# Mutating a minibinder against a DUF1573 domain-containing protein

The target was a DUF1573 domain-containing protein from Odoribacteraceae.

Target sequence: MYKIILSLLCILGYSCTAPKPDLVLSTSIYDFGILETNHIYKGAVIIKNAGKGVLKIQAVDPDCSCTDVSVTKKELSAGDTCLLKFIYNTHLKSGKYENYICITANTDSLVHILQINSLVDL

Starting binder sequence: EREILELIAKVKSFSEVIRIAKKMRKNPGVDPEELIRRIRRVMREYPLSRRQRIYLEIMLQLAEN

The predicted pose of the binder on its target:
């Protein structure tokens, strides 16, 4: 009986949580500053897997057809990084803009948002 | 609660969620702390699809900023 109880405690002790990914952006806000209308601007931020599990980037969606977005890697081992690259088109734009890129991943927080700011030719 | 559920049921895209969140932020009749509380209550108390959870999380994060 005593040895069976010790074995059960060892089994319960091995019920550890699985390693979890942790998506970290180098910044939550990317500011282009003052831009000219009818131009194309490129930017990038770093995605880091600060967790111990494999990070899987499931989707990257811009809020506007004016923005093209890509990632250089969709699967990151623990401690790895990649680039979130975006191309911002100011065609027919004038004034202050707040744009967003949504990153969906296999993290506990499903959604990670990058805000992109610009002030286009007044 | 029910208003938030009805709203999120109609939303079809990420762009639409962002537009709605921006309109709520500019509306002086909307208390952002109360909105945050209501969104968190809905996320806690109602069964949501993955898409609906993603959209509410977006609204929550924009309301906090």
């Amino acid at each position: 009986m005593y040895k069976i109880i010790l074995s059960l405690l060892c089994i319960l002790g091995y019920s550890c949580t699985a390693p979890k990914p942790d998506l970290v952006l180098s910044t939550s806000i990317y500011d282009f500053g003052i831009l000219e209308t009818n131009h194309i601007y490129k930017g990038a931020v770093i995605i880091k897997n600060a967790g111990k599990g494999v990070l899987k980037i499931q989707a990257v969606d811009p809020d506007c057809s004016c923005t093209d977005v890509s990632v250089t890697k969709k699967e990151l081992s623990a401690g790895d990084t990649c680039l979130l690259k975006f191309i911002y088109n100011t065609h027919l734009k004038s004034g202050k803009y707040e744009n967003y890129i949504c990153i969906t991943a296999n993290t506990d927080s499903l959604v990670h948002i990058l805000q992109i700011n610009s002030l286009v030719d007044l | 609660e029910r208003e938030i559920l009805e709203l999120i049921a109609k939303v079809k895209s990420f762009s639409e969620v962002i537009r709605i969140a921006k309109k709520m932020r500019k509306n002086p009749g909307v208390d952002p702390e109360e909105l945050i509380r209501r969104i968190r209550r809905v996320m806690r108390e109602y069964p949501l699809s993955r898409r609906q959870r993603i959209y509410l999380e977006i609204m929550l994060q924009l309301a906090e900023n």

All structures and binding outcomes here came from prediction, and none was measured.

## R53M/I54M

The calculation rated R53M/I54M about level with the starting design, which remained the reference. On binder helix 4, R53 had rested against target L110, whereas M53 only grazed it. M54 kept the contact I54 had made with target V111 and also reached T104 and L110. The loss and gain may have offset each other.

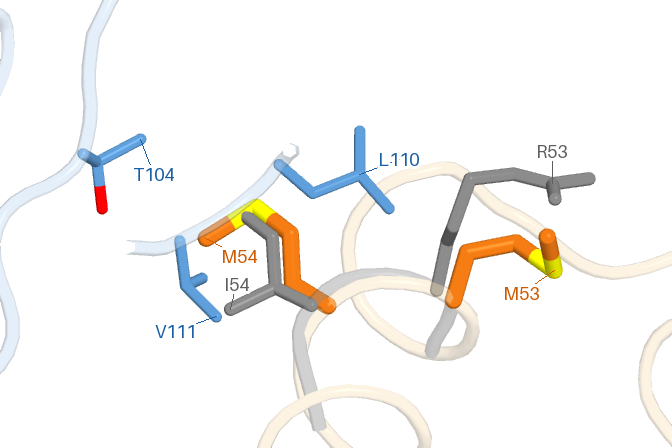
Binder mutations R53M/I54M beside target T104, L110 and V111, with old side chains in gray, new ones in orange and target residues in blue. Here and below, any dashes link polar atoms that lie close in one sampled model; only those that persist from model to model count as bonds in the text.

## I18R/I58M

I18R/I58M was strongly disfavored by the calculation. I18, on binder helix 2, had lain against target D63 and Y100, and I58, on helix 4, against target C102, V111 and I113. The variant could not be placed with confidence. A charge beside the aromatic ring, or a more flexible side chain on the nonpolar patch, could have been responsible.

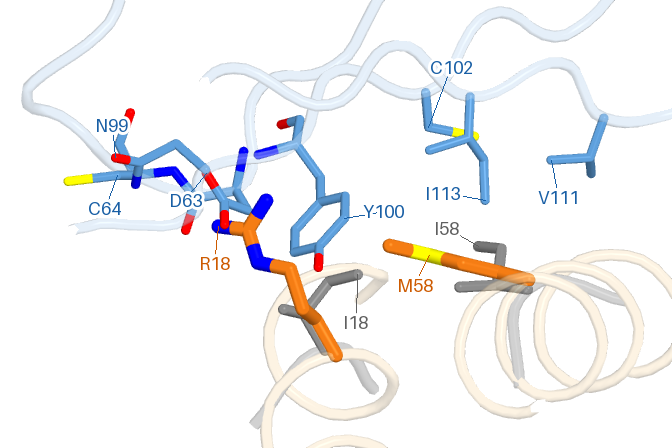
I18R/I58M laid onto the reference pose, with target residues including D63, Y100, C102 and V111.

## F14L/R53W/Q61M

The calculation disfavored F14L/R53W/Q61M. Binder F14 had covered target D61, P62, D63, Y100 and C102, and R53 had leaned on target L110. Binder Q61 had hydrogen-bonded to the target's V111 backbone and touched I113. No reliable binding geometry emerged, so the contacts could not show which mutation mattered.

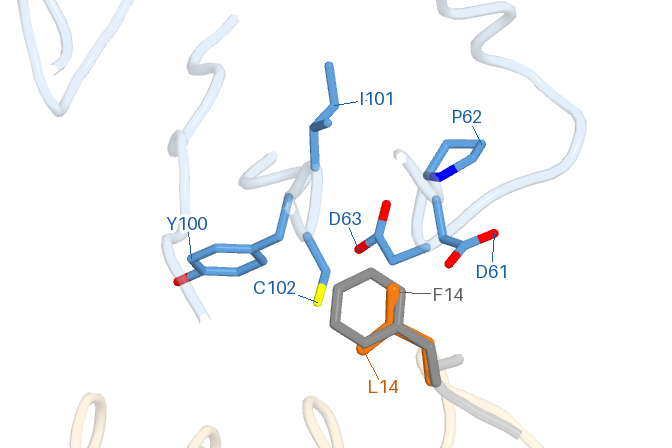
F14L near target D61, P62, D63, Y100 and C102.

## S15F/R50T/E57Y

S15F/R50T/E57Y was heavily disfavored. In the reference, binder S15 hydrogen-bonded to the target's D63 backbone, binder R50 hydrogen-bonded to target Q58, and binder E57 lay against target V111. The variant's placement was uncertain. The new aromatic rings may have crowded the interface, particularly where a small serine had approached the target's main chain.

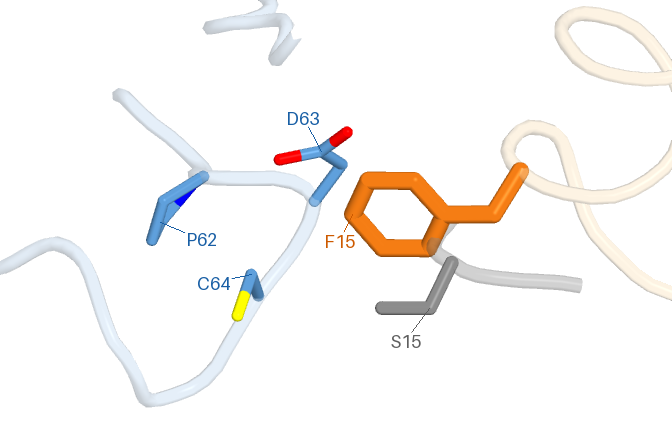
S15F beside target P62, D63 and C64.

## R50T/I58F

With R50T/I58F, the calculation again preferred the reference. Threonine was probably too short to reach target Q58, and phenylalanine may have been too bulky for the space I58 had filled against target C102, V111 and I113. Without a dependable model of the complex, both explanations remained inferences.

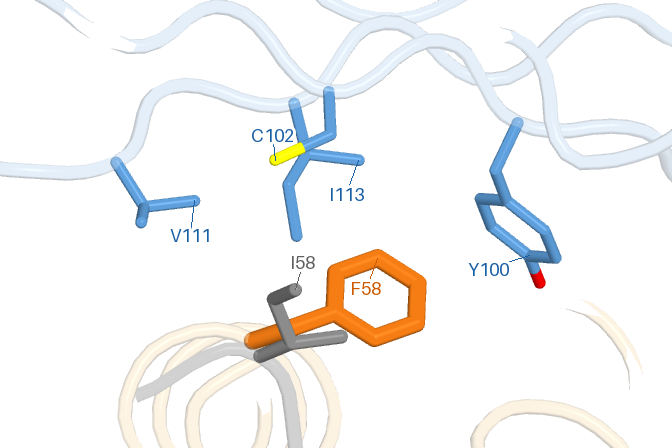
I58F among target Y100, C102, V111 and I113.

## E57I/Q61N

E57I/Q61N was disfavored by a wide margin. Both original side chains, a turn apart on binder helix 4, had met target V111, and Q61 had also touched I113. The variant found no convincing orientation. Shortening both may have weakened packing along this target strand.

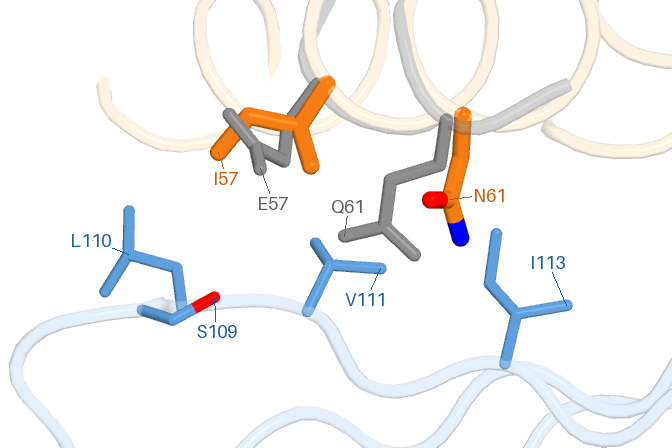
E57I/Q61N overlaid on the reference pose, beside target S109, L110, V111 and I113.

## F14P/M43L

F14P/M43L was strongly favored by the calculation and became the reference. P14 retained only target D61 from the broad footprint of F14, while position 43, on binder helix 3, had no lasting target contact before or after.

Nearby, binder S15 moved its hydrogen bond from the target's D63 backbone to that of P62. Binder R19 gained a hydrogen bond to the D63 backbone, and binder K22 formed a salt bridge with that aspartate. On helix 4, I58 lost touch with target I113.

Removing the ring may have let helix 2 settle closer to the D63 loop, and proline is often tolerated near the start of a helix. A smaller side chain had not sufficed in the F14L variant, though, and M43L could have contributed through the binder's fold.

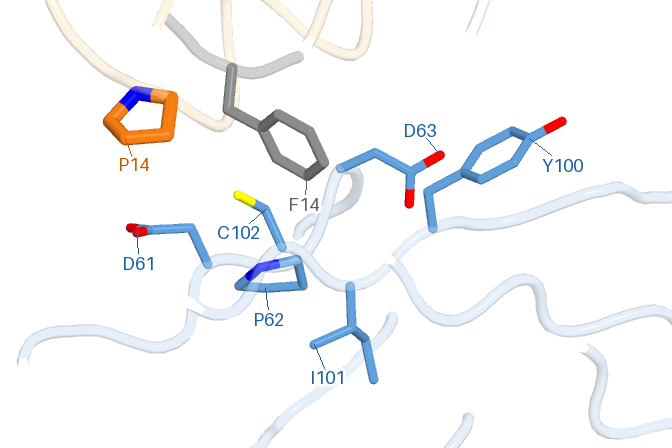
F14P beside target D61, P62, D63, Y100 and C102.

## K22Y/I54L/I58E

Against the new reference, K22Y/I54L/I58E was sharply disfavored. Binder K22 had paired with target D63, hydrogen-bonded to the E98 backbone and lain along Y100. Binder I54 had touched target T104 and V111, and I58 had covered C102 and V111. Although the variant's position was unresolved, losing the salt bridge and bringing a carboxylate to a nonpolar surface were both plausible costs.

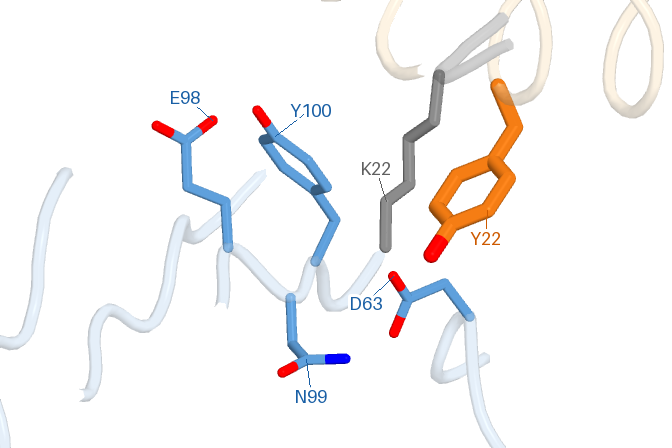
K22Y superimposed on the reference pose, with target D63, E98, N99 and Y100.

## S15D/K22N

The calculation came out firmly against S15D/K22N and gave no trustworthy arrangement for it. Aspartate replaced the serine that had hydrogen-bonded to the target's P62 backbone, and asparagine replaced the lysine paired with target D63. Both made helix 2 less positive opposite acidic target residues, which probably worsened the electrostatic match.

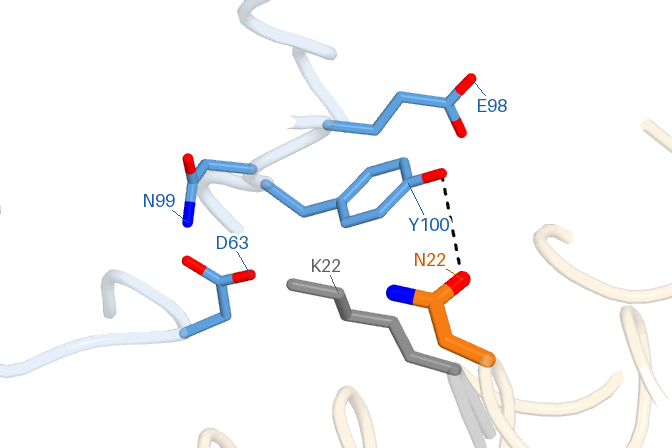
K22N facing target D63, E98, N99 and Y100.

## R25K/R50A

R25K/R50A was also strongly disfavored. Binder R25 had formed a salt bridge with target E98 and a hydrogen bond with Y100, but K25 merely brushed Y100. Binder R50 had hydrogen-bonded to target Q58 and the A105 backbone, whereas A50 held no persistent contact. Positive charge alone did not preserve the interactions at 25, perhaps because they needed arginine's reach and broad guanidinium group. The cost could not be divided between the mutations.

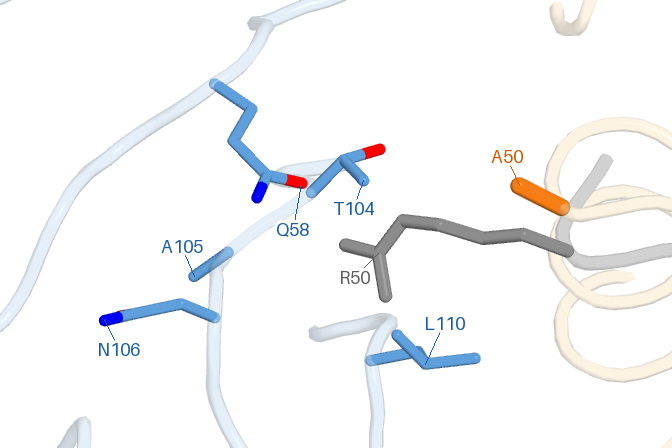
R50A near target Q58, T104, A105 and L110.

## R25E/R50H/E57Q

For R25E/R50H/E57Q, the calculation heavily favored the reference. The mutations replaced the binder's partners for target E98 and Y100, for Q58 and A105, and for V111, respectively. The resulting complex was too uncertain to interpret, but charge reversal at 25 would be expected to turn attraction to E98 into repulsion.

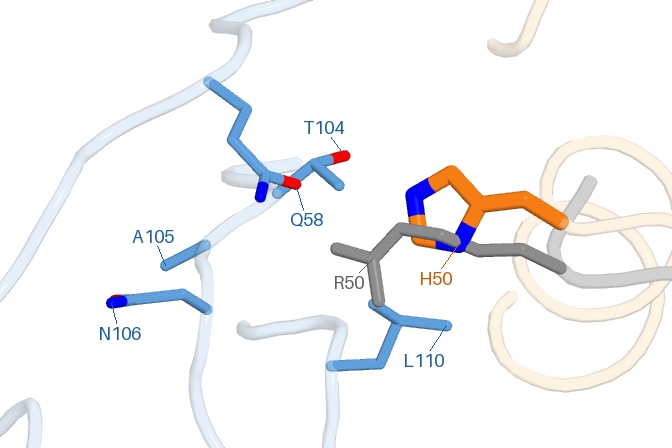
R50H near target Q58, T104, A105 and L110.

## R50K/E57M/I58P

R50K/E57M/I58P was markedly disfavored, with no well-defined docking position. Binder R50 had hydrogen-bonded to target Q58 and A105, while E57 and I58 had shared target V111, with I58 also touching C102. A mid-helix proline removes a backbone hydrogen bond and may have distorted helix 4, although its effect was not isolated.

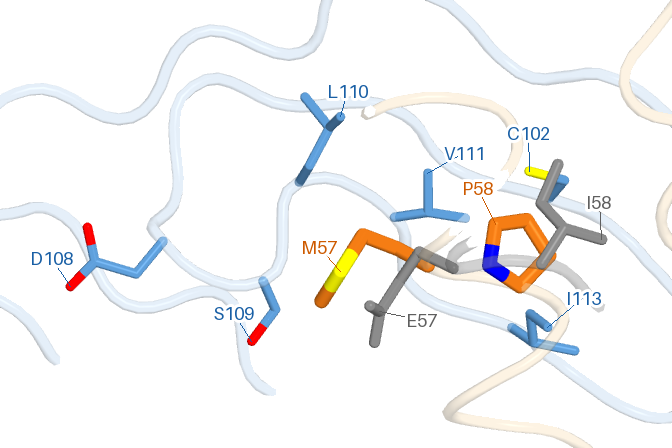
E57M/I58P opposite target residues including C102, L110, V111 and I113.

## I18K/K22R/R50S

The calculation strongly disfavored I18K/K22R/R50S. Binder I18 and K22 had both contacted target D63 and Y100, and R50 had reached target Q58 and A105. No credible placement was obtained. As with I18R, a charged side chain may have suited the Y100 ring poorly despite the nearby aspartate, but the accompanying mutations left that open.

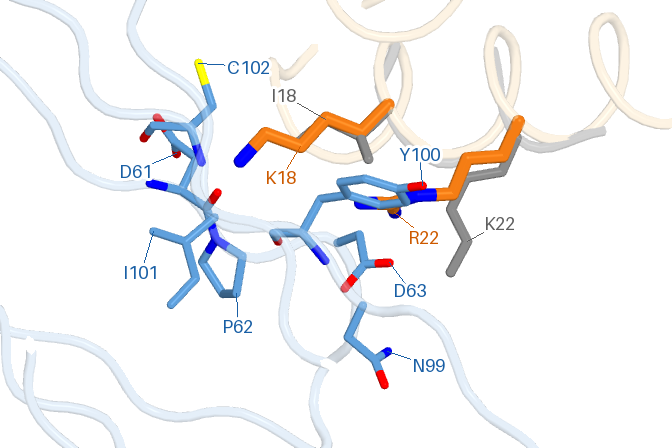
I18K/K22R laid onto the reference pose, with target residues including P62, D63, Y100 and C102.

## E3D/S15G

E3D/S15G was favored by the calculation and took over as the reference. Position 3, on binder helix 1, made no sustained target contact in either form. G15 gave up the serine's hydrogen bond to the target's P62 backbone and only skimmed D61, P62 and D63. These contacts did not explain the gain. Extra room beside the loop would fit the earlier results with S15F and S15D, though E3D could also have contributed.

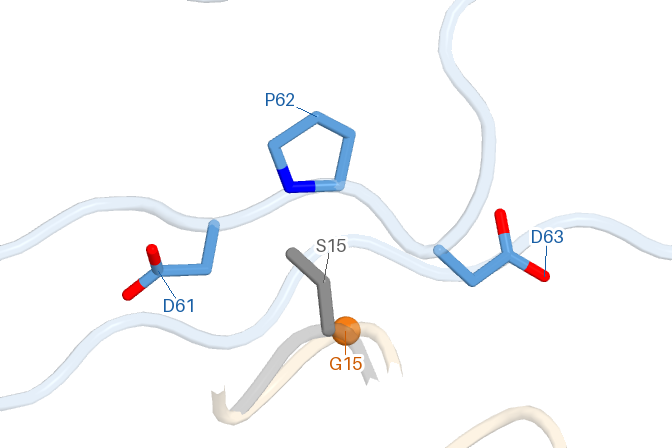
S15G beside target D61, P62 and D63.

## R40E/Q61I

R40E/Q61I was disfavored by a large margin. Binder I61 lost the glutamine's hydrogen bond to the target's V111 backbone but nestled against V111 and I113. Binder E57 gained packing against target L110 and hydrogen bonds to the L110 and V111 backbones. Position 40, on helix 3, had no stable target contact either way. The contacts did not account for so large a drop, which may have reflected an indirect effect of the charge reversal.

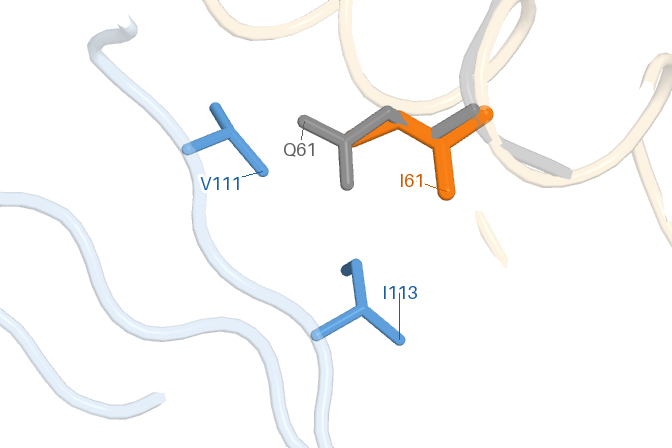
Q61I against target V111 and I113.

## I18M/R50V/Q61I

The calculation favored I18M/R50V/Q61I, which became the reference. Binder M18 kept the isoleucine's contacts with target D63 and Y100 and extended to P62 and C102, both once covered by F14. Binder V50 lost the hydrogen bonds to target Q58 and A105 and only grazed L110. I61 again sat against target V111 and I113. Binder R53 gained contact with target L110, while E57 met target S109 and hydrogen-bonded to the L110 backbone.

The flexible, nonpolar methionine plausibly filled available space, though no mutation could be credited alone. The result showed that R50 was dispensable in this combination, and that the previous drop was not an inevitable consequence of Q61I.

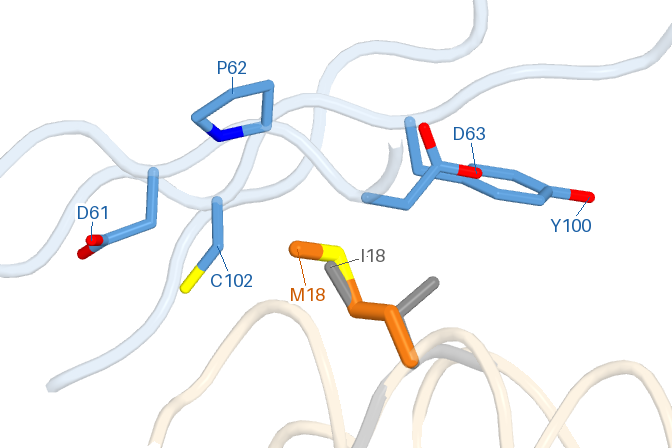
I18M among target D61, P62, D63, Y100 and C102.

## The final design

The best design overall carried E3D/F14P/S15G/I18M/M43L/R50V/Q61I. It was strongly favored over the starting binder, and its interface was predicted with confidence.

Final binder sequence: ERDILELIAKVKSPGEVMRIAKKMRKNPGVDPEELIRRIRRVLREYPLSVRQRIYLEIMLILAEN

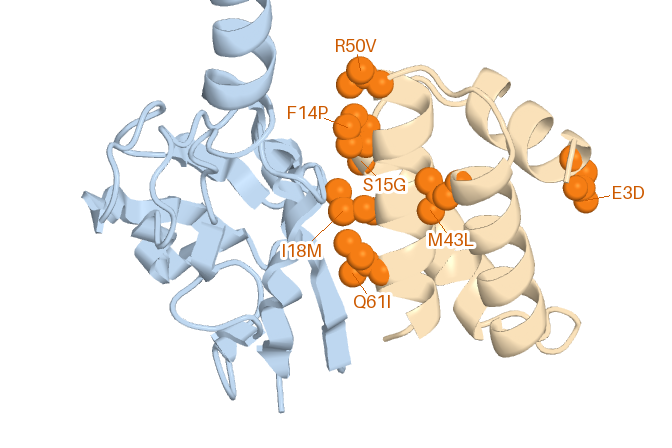
The whole final complex, with the target in pale blue, the binder in pale orange and side chains that differ from the start as orange spheres.

## What the predictions favor against this target

On binder helix 2, the predictions favored compact P14 and G15 beside target D61 to D63, and a flexible, nonpolar M18 across target P62, D63, Y100 and C102. Basic binder residues complemented the acidic surface: R19 hydrogen-bonded to the target's D63 backbone, K22 paired with D63, and R25 engaged E98 and Y100.

On helix 4, they favored aliphatic side chains at 54, 58, 61 and 62, covering target Y100, C102, T104, L110, V111 and I113. Binder E57 hydrogen-bonded to the target's L110 and V111 backbones, and binder N65 to target Y100 and Q115. Position 53 tolerated methionine alongside I54M, and position 50 did not always need arginine.

The predictions argued against bulk or negative charge at binder position 15, positive charge at 18, and replacing K22, R25, E57 or I58. Because every variant combined mutations, these preferences remained inferences about individual positions.